# Working along a strand and a helix: a small binder for a Rid family hydrolase

The surface this binder covers has two main parts: the target's N-terminal stretch, which runs from a loop into a short strand, and the neighboring face of a helix. The target is a Rid family hydrolase from Mycobacteriales, and the binder is a 67-residue miniprotein. All structures and binding outcomes here are computed predictions, not laboratory measurements.

Target sequence: MFSNARVVGDQFFLSGMHAGGPDGIVGGADPYRQAVEAFRRVRVLTEACGATVADIVVLRIYLTDIADKAAVGRARSEVFTGAAPCSTLVEVSGLVDPGLTVEIEAQGVAHGVRAAGQNIPF

Starting binder: EIILELTPAGSVRVDGKDYFQVFQPLAPGEAIITAVDLDENKARRFHARRDATRAPDGAVRYRAREI

The two are predicted to dock like this:
Amino acid sequence: MFSNARVVGDQFFLSGMHAGGPDGIVGGADPYRQAVEAFRRVRVLTEACGATVADIVVLRIYLTDIADKAAVGRARSEVFTGAAPCSTLVEVSGLVDPGLTVEIEAQGVAHGVRAAGQNIPF
Amino acid sequence: EIILELTPAGSVRVDGKDYFQVFQPLAPGEAIITAVDLDENKARRFHARRDATRAPDGAVRYRAREI
């Protein structure tokens, strides 16, 4: 038993997101396209936690082939256009599905977002 | 009230459909649970209290009201 995301106080924690699903792997064997989909899922879950990707503090990125780091790094840079989170990227022996090449774990702190309507500026 | 099921696979089941789940504990046995449809980029939020019963597949049940 696990959660896809947990919110505790103003902190949020995402389980590792990847491109897998019941209809196969989004992006097929292409690590860039898999990373784009994994980051899309990170963004959707982050927003469901009441935050934005700018609130992500730490990424952990798991690859099945370290040669894919440039393609995955490109997908990362397309998401984080301002201040970037801390990021660890490592090679692992495998992910939950042998066709998966990348998995992305994120955590962060939601700041300043309290109620619908006006927020108090910081 | 409806029943939500937190599945062993980490999803939340709402009306027989599985969604990605965001879990925000409020108190023992009480949480805000969000069911996220990744394809439609939509979320449904529920104020939920744990039910004593378990589903046959081991899912943990909550009695919930959408907010």
């Amino acid at each position: 038993m696990f959660s896809n995301a947990r919110v505790v106080g103003d902190q949020f924690f995402l389980s590792g997101m990847h491109a897998g699903g019941p209809d196969g792997i989004v992006g097929g064997a292409d690590p860039y396209r898999q990373a784009v989909e994994a980051f899309r899922r990170v963004r959707v879950l982050t927003e469901a936690c009441g935050a934005t990707v700018a609130d992500i503090v730490v990424l952990r990125i798991y690859l099945t082939d370290i040669a894919d780091k440039a393609a995955v790094g490109r997908a990362r840079s397309e998401v984080f256009t301002g201040a970037a989170p801390c990021s660890t990227l490592v090679e692992v022996s495998g992910l939950v599905d042998p066709g998966l090449t990348v998995e992305i774990e994120a955590q962060g702190v939601a700041h300043g977002v309290r109620a619908a309507g006006q927020n108090i500026p910081f | 009230e409806i029943i939500l099921e937190l599945t062993p696979a980490g999803s939340v089941r709402v009306d027989g459909k599985d969604y990605f789940q965001v879990f925000q504990p409020l108190a023992p046995g009480e949480a805000i649970i969000t069911a996220v449809d990744l394809d439609e980029n939509k979320a449904r939020r529920f104020h939920a209290r744990r039910d004593a019963t378990r589903a046959p597949d081991g899912a943990v049940r909550y009695r919930a009201r959408e907010i």

The binder's third strand lies alongside target Asn4 to Val7, joined to it by backbone hydrogen bonds, while binder Val36, Leu38 and Asn41 meet the helix. Each candidate is built on the current lead, the best design so far, and compared with it.

## Candidate 1: P8L

Binder Pro8 sits in a loop and only grazes target Met1 and Phe2. In the P8L variant, predicted recognition of the target is intact, and the lead stays as it is.

Leu8 rests against Met1 and forms a backbone hydrogen bond with it. Contacts with a chain end may be worth little because termini tend to be mobile.

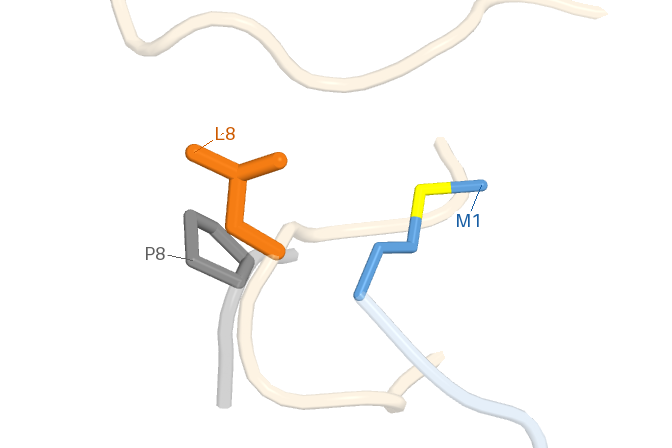
P8L beside target Met1, with the old side chain in gray, the new one in orange and the target in blue. These views use one predicted model apiece and draw its polar contacts as dashes; the text follows the consensus of the predictions, so the two can differ.

## Candidate 2: L6F

Leu6, on the binder's first strand, leans on target Met1. The binder bearing L6F is predicted to perform like the current lead, so leucine stays.

Phe6 touches the same methionine, while binder Gln21 loses its hydrogen bond to target Ser3. The larger ring finds no new partner.

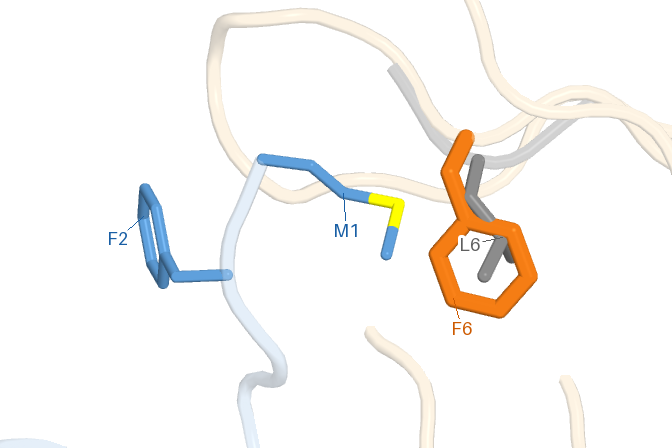
L6F with target Met1 and Phe2.

## Candidate 3: V36Y

Val36, on the binder's fourth strand, contacts Leu45 of the target helix. The V36Y variant's modelled binding falls far short of the current lead's, and the change is dropped.

The prediction cannot place this binder reliably, so there are no new contacts to interpret. Tyrosine is probably too bulky for a space that fits valine.

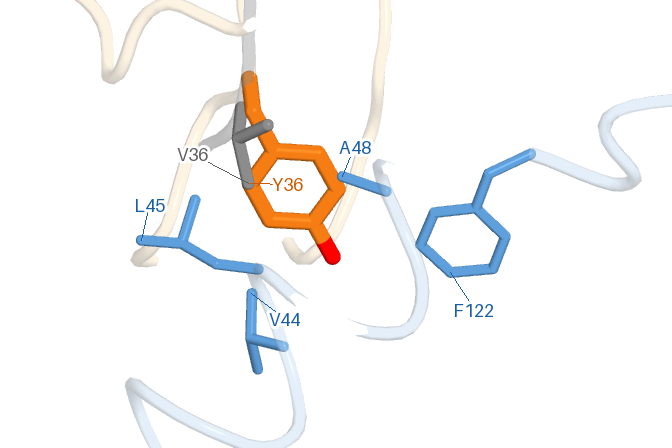
V36Y with target Val44, Leu45, Ala48 and Phe122.

## Candidate 4: F20Y and Q21E

Both changes fall on the binder's third strand. Phe20 lies against target Asn4, Met17 and Leu45, while Gln21 hydrogen-bonds to Ser3 and uses its backbone to bond with Asn4 and Ala5. Introducing F20Y and Q21E raises predicted affinity, and this becomes the current lead.

Tyr20 keeps the same neighbors. Glu21 retains the earlier bonds and adds one to the backbone of Asn4. A carboxylate is a good hydrogen-bond acceptor, which may explain the gain, but the two changes share the credit.

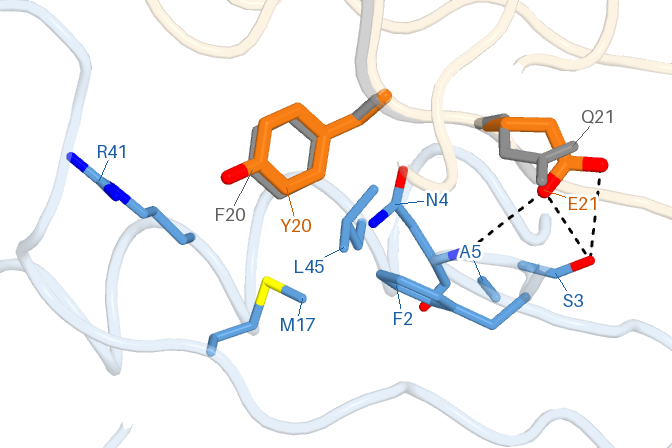
F20Y and Q21E with target residues including Ser3, Asn4, Met17 and Leu45.

## Candidate 5: A9K

Binder Ala9 is a loop residue that just brushes target Phe2. With A9K, computed recognition of the target is essentially unchanged, and alanine stays.

Lys9 is no more engaged, so its added length and charge probably go out into solvent.

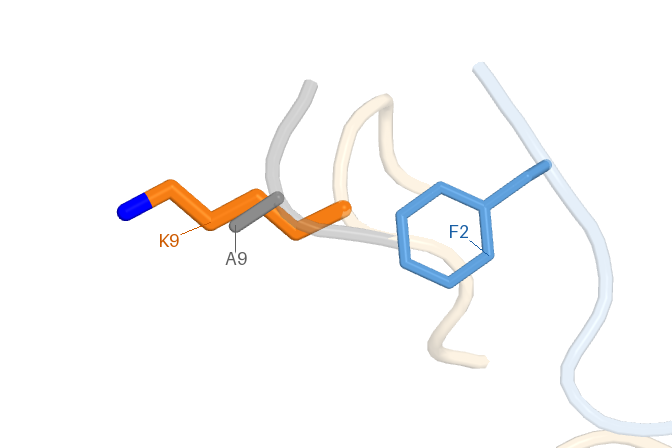
A9K near target Phe2.

## Candidate 6: E21D

Binder Glu21 hydrogen-bonds with target Ser3, Asn4 and Ala5, and E21D shortens it by one carbon. The binder bearing this change is predicted to outperform the current lead and takes its place.

Asp21 still bonds with all of these residues, although the backbone-to-backbone bond with Asn4 is gone. The contacts alone don't explain the gain. Perhaps the shorter side chain gives up less freedom when it holds its carboxylate against the target loop.

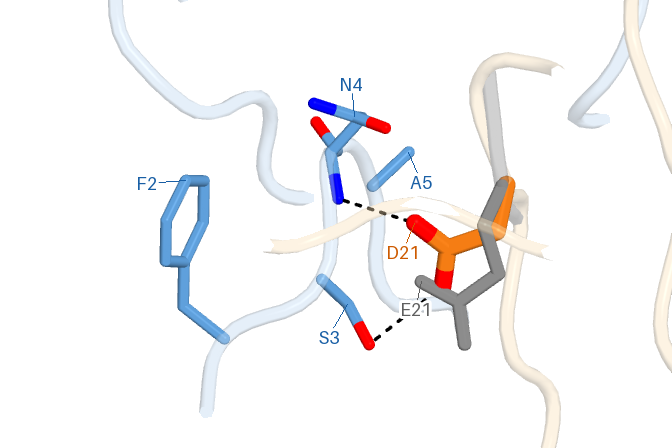
E21D with target Phe2, Ser3, Asn4 and Ala5.

## Candidate 7: L38M

From a binder loop, Leu38 touches target Arg41 and Val44, and its backbone hydrogen-bonds to Arg40. The L38M variant's predicted binding surpasses the current lead's, and the change is carried forward.

Met38 preserves those contacts and also reaches Leu45. Its unbranched, flexible side chain likely settles further into the hydrophobic patch that binder Tyr20 and Val36 already share.

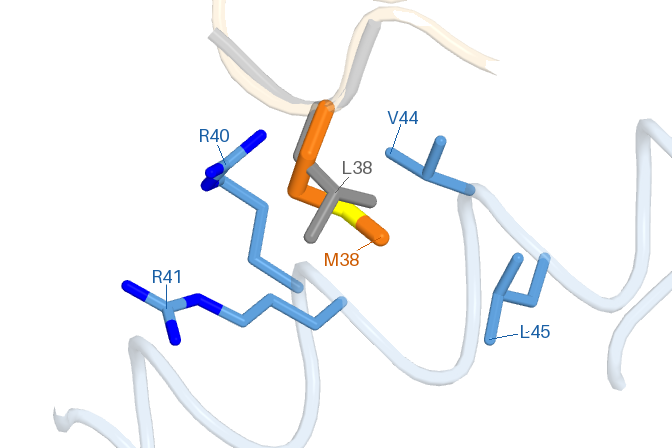
L38M with target Arg40, Arg41, Val44 and Leu45.

## Candidate 8: Q24A

Gln24, further along the binder's third strand, lies against target Val7. Introducing Q24A keeps predicted affinity about level, and the lead retains glutamine.

Ala24 still meets Val7, suggesting that the part of the side chain nearest the backbone is enough for this contact.

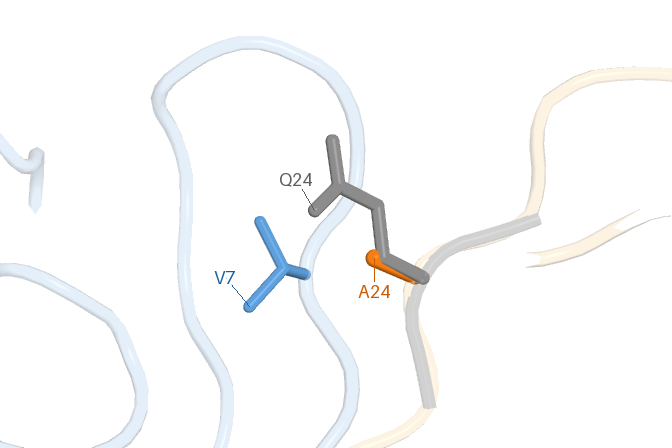
Q24A with target Val7.

## Candidate 9: T34D

Thr34, on the binder's fourth strand, makes only glancing contact with target Ala48. In the T34D variant, predicted recognition of the target is poorer, and the change is discarded.

Asp34 is just as peripheral, so the contacts offer no explanation. Aspartate generally suits strands less well than threonine does, and a charge may be unwelcome near this nonpolar surface.

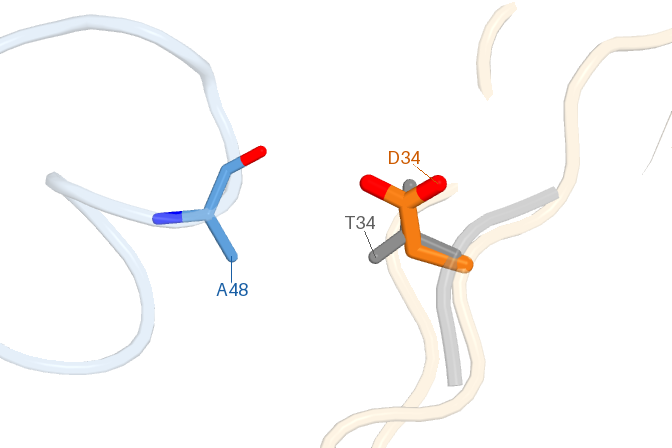
T34D near target Ala48.

## Candidate 10: N41F

Asn41, on the binder's fifth strand, touches target Val44. The binder bearing N41F is predicted to underperform the current lead, so asparagine stays.

Phe41 reaches Arg40 as well as Val44, yet the extra contact doesn't pay. A large nonpolar ring may be a poor match for this charged edge of the helix.

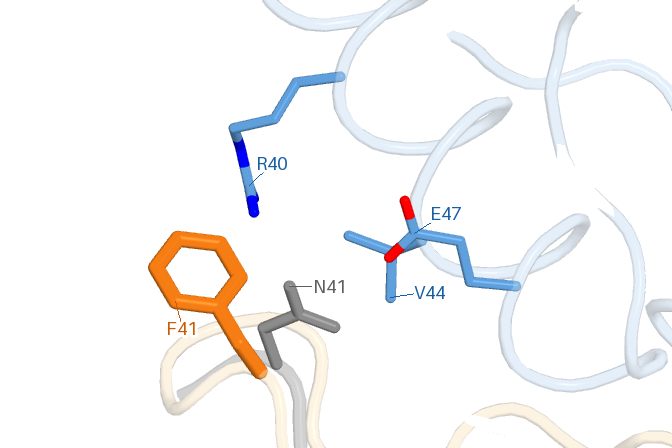
N41F with target Arg40, Val44 and Glu47.

## Candidate 11: Y19F

Tyr19, on the binder's third strand, skims target Asn4. The Y19F variant's modelled binding parallels the current lead's, and the change is not kept.

Phe19 remains at the fringe of the interface, so the missing hydroxyl seems to have had little role there.

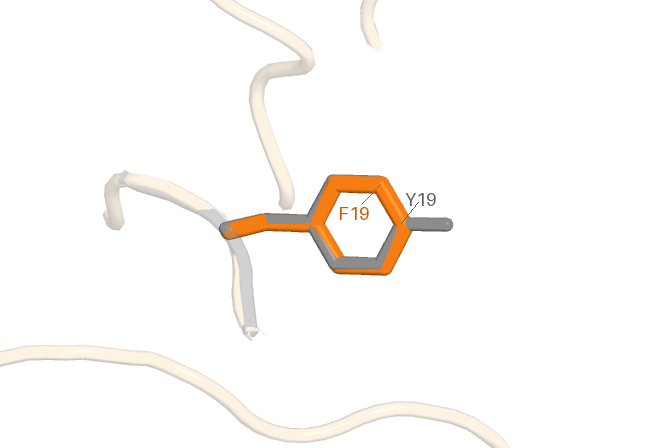
Y19F, with no target residue near enough to be drawn.

## Candidate 12: F23Y

Binder Phe23 pairs its backbone with target Ala5 and Val7 and lays its ring against Arg6. Introducing F23Y leaves predicted affinity much the same, and phenylalanine stays.

Tyr23 makes the same contacts. Either ring can lie along an arginine, and the hydroxyl gains no bond to the target.

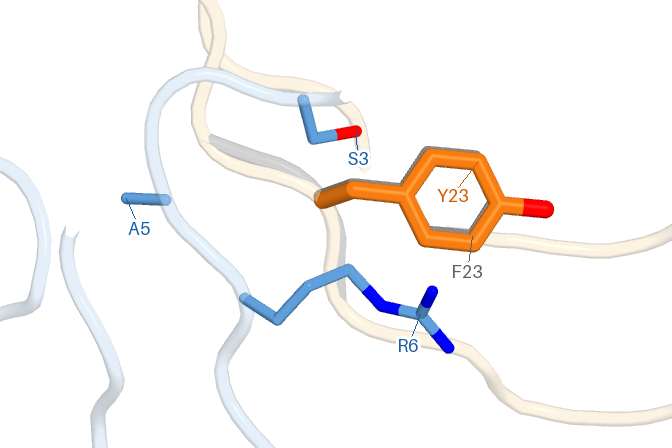
F23Y with target Ser3, Ala5 and Arg6.

## Candidate 13: P25V

Pro25, on the binder's third strand, has only faint contact with target Arg6 and Val7. In the P25V variant, computed recognition of the target is preserved, and the lead is unchanged.

Val25 is equally distant. Proline's rigidity appears dispensable here, though a strand-favoring replacement brings no clear benefit.

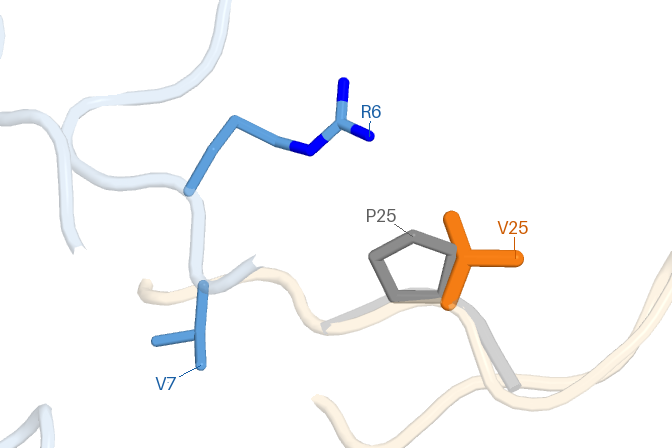
P25V near target Arg6 and Val7.

## Candidate 14: V22T and F23W

Binder Val22 nestles among target Ala5, Ala48 and Cys49, where strand meets helix. Next door, Phe23 pairs with Ala5 and Val7 and contacts Arg6. The binder bearing V22T and F23W is predicted to do far worse than the current lead, and both changes are dropped.

The new residues keep the same partners, so no lost contact accounts for the result. Thr22 may bury a hydroxyl in a nonpolar pocket, or Trp23 may be too large, even though tyrosine was tolerated there. This pair cannot tell us which.

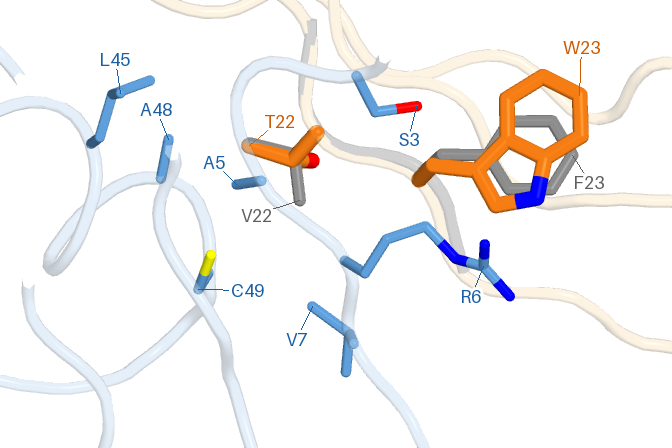
V22T and F23W with target residues including Ala5, Arg6, Ala48 and Cys49.

## Candidate 15: Y20F and V36Y

Binder Tyr20 contacts target Asn4, Met17 and Leu45, and Val36 also touches Leu45. With Y20F and V36Y, modelled binding is far below the current lead's, and neither change is kept.

Again, no trustworthy bound arrangement emerges. V36Y alone did the same in candidate 3, making it the likely cause and leaving the value of Tyr20's hydroxyl unsettled.

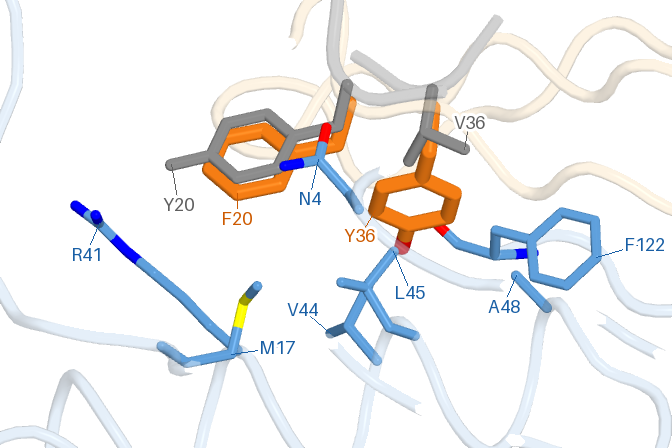
Y20F and V36Y with target residues including Asn4, Met17, Leu45 and Ala48.

## Candidate 16: P25L and T34I

Binder Pro25 sits at the margin near target Arg6 and Val7, and Thr34 hardly reaches Ala48. Introducing P25L and T34I raises predicted affinity, and this becomes the current lead.

Leu25 stays marginal, while Ile34 now rests against Phe122 at the target's C-terminus. Isoleucine is nonpolar and comfortable in strands, the opposite of the aspartate tried earlier. That makes it a plausible contributor, but neither change was tested alone.

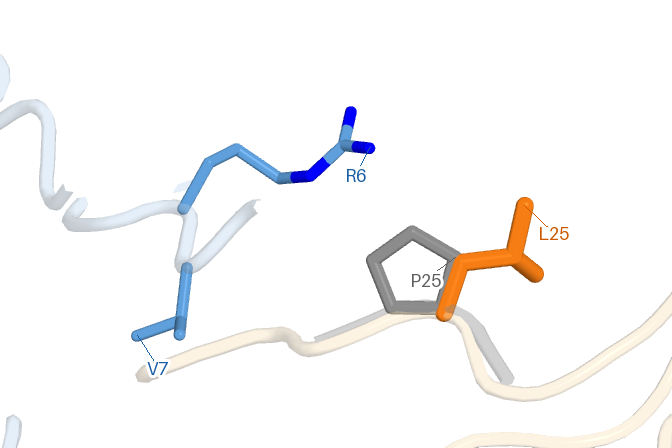
P25L near target Arg6 and Val7.

## What this target wants from a binder

Candidate 16 is the best design overall. It carries F20Y, Q21D (by way of glutamate), P25L, T34I and L38M, and its predicted binding is far better than the starting binder's, with a confidently modelled interface.

Final binder: EIILELTPAGSVRVDGKDYYDVFQLLAPGEAIIIAVDMDENKARRFHARRDATRAPDGAVRYRAREI

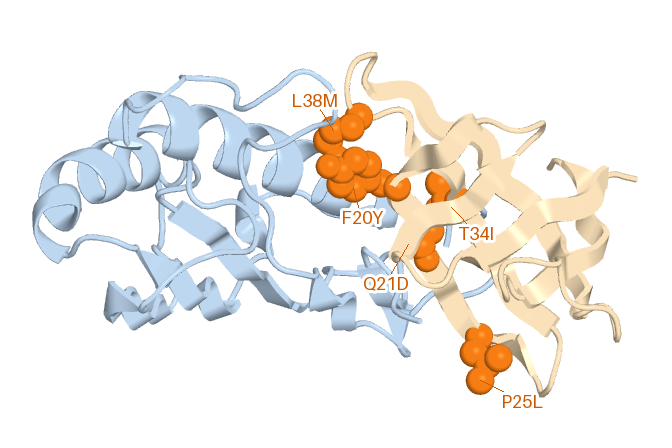
The whole final complex, with the target in pale blue, the binder in pale orange and side chains that differ from the start as orange spheres.

The predictions favor a binder strand, positions 20 to 24, that pairs with the target's N-terminal strand. Along it, they support an aromatic residue at 20, a short acidic one at 21 beside target Ser3 and Asn4, valine at 22, and phenylalanine or tyrosine at 23 against Arg6.

Against the helix, they favor well-fitted nonpolar side chains: compact valine at binder position 36 and flexible methionine at 38, both meeting target Leu45. Isoleucine at 34, accompanied by leucine at 25, extends the contact to target Phe122. The substitutions tried at binder positions 6, 8, 9, 19 and 24 make little predicted difference.

The changes to avoid, according to the models, are tyrosine at 36, aspartate at 34, phenylalanine at 41, and threonine at 22 combined with tryptophan at 23. On this surface, a side chain's fit appears to matter more than how much of the target it touches.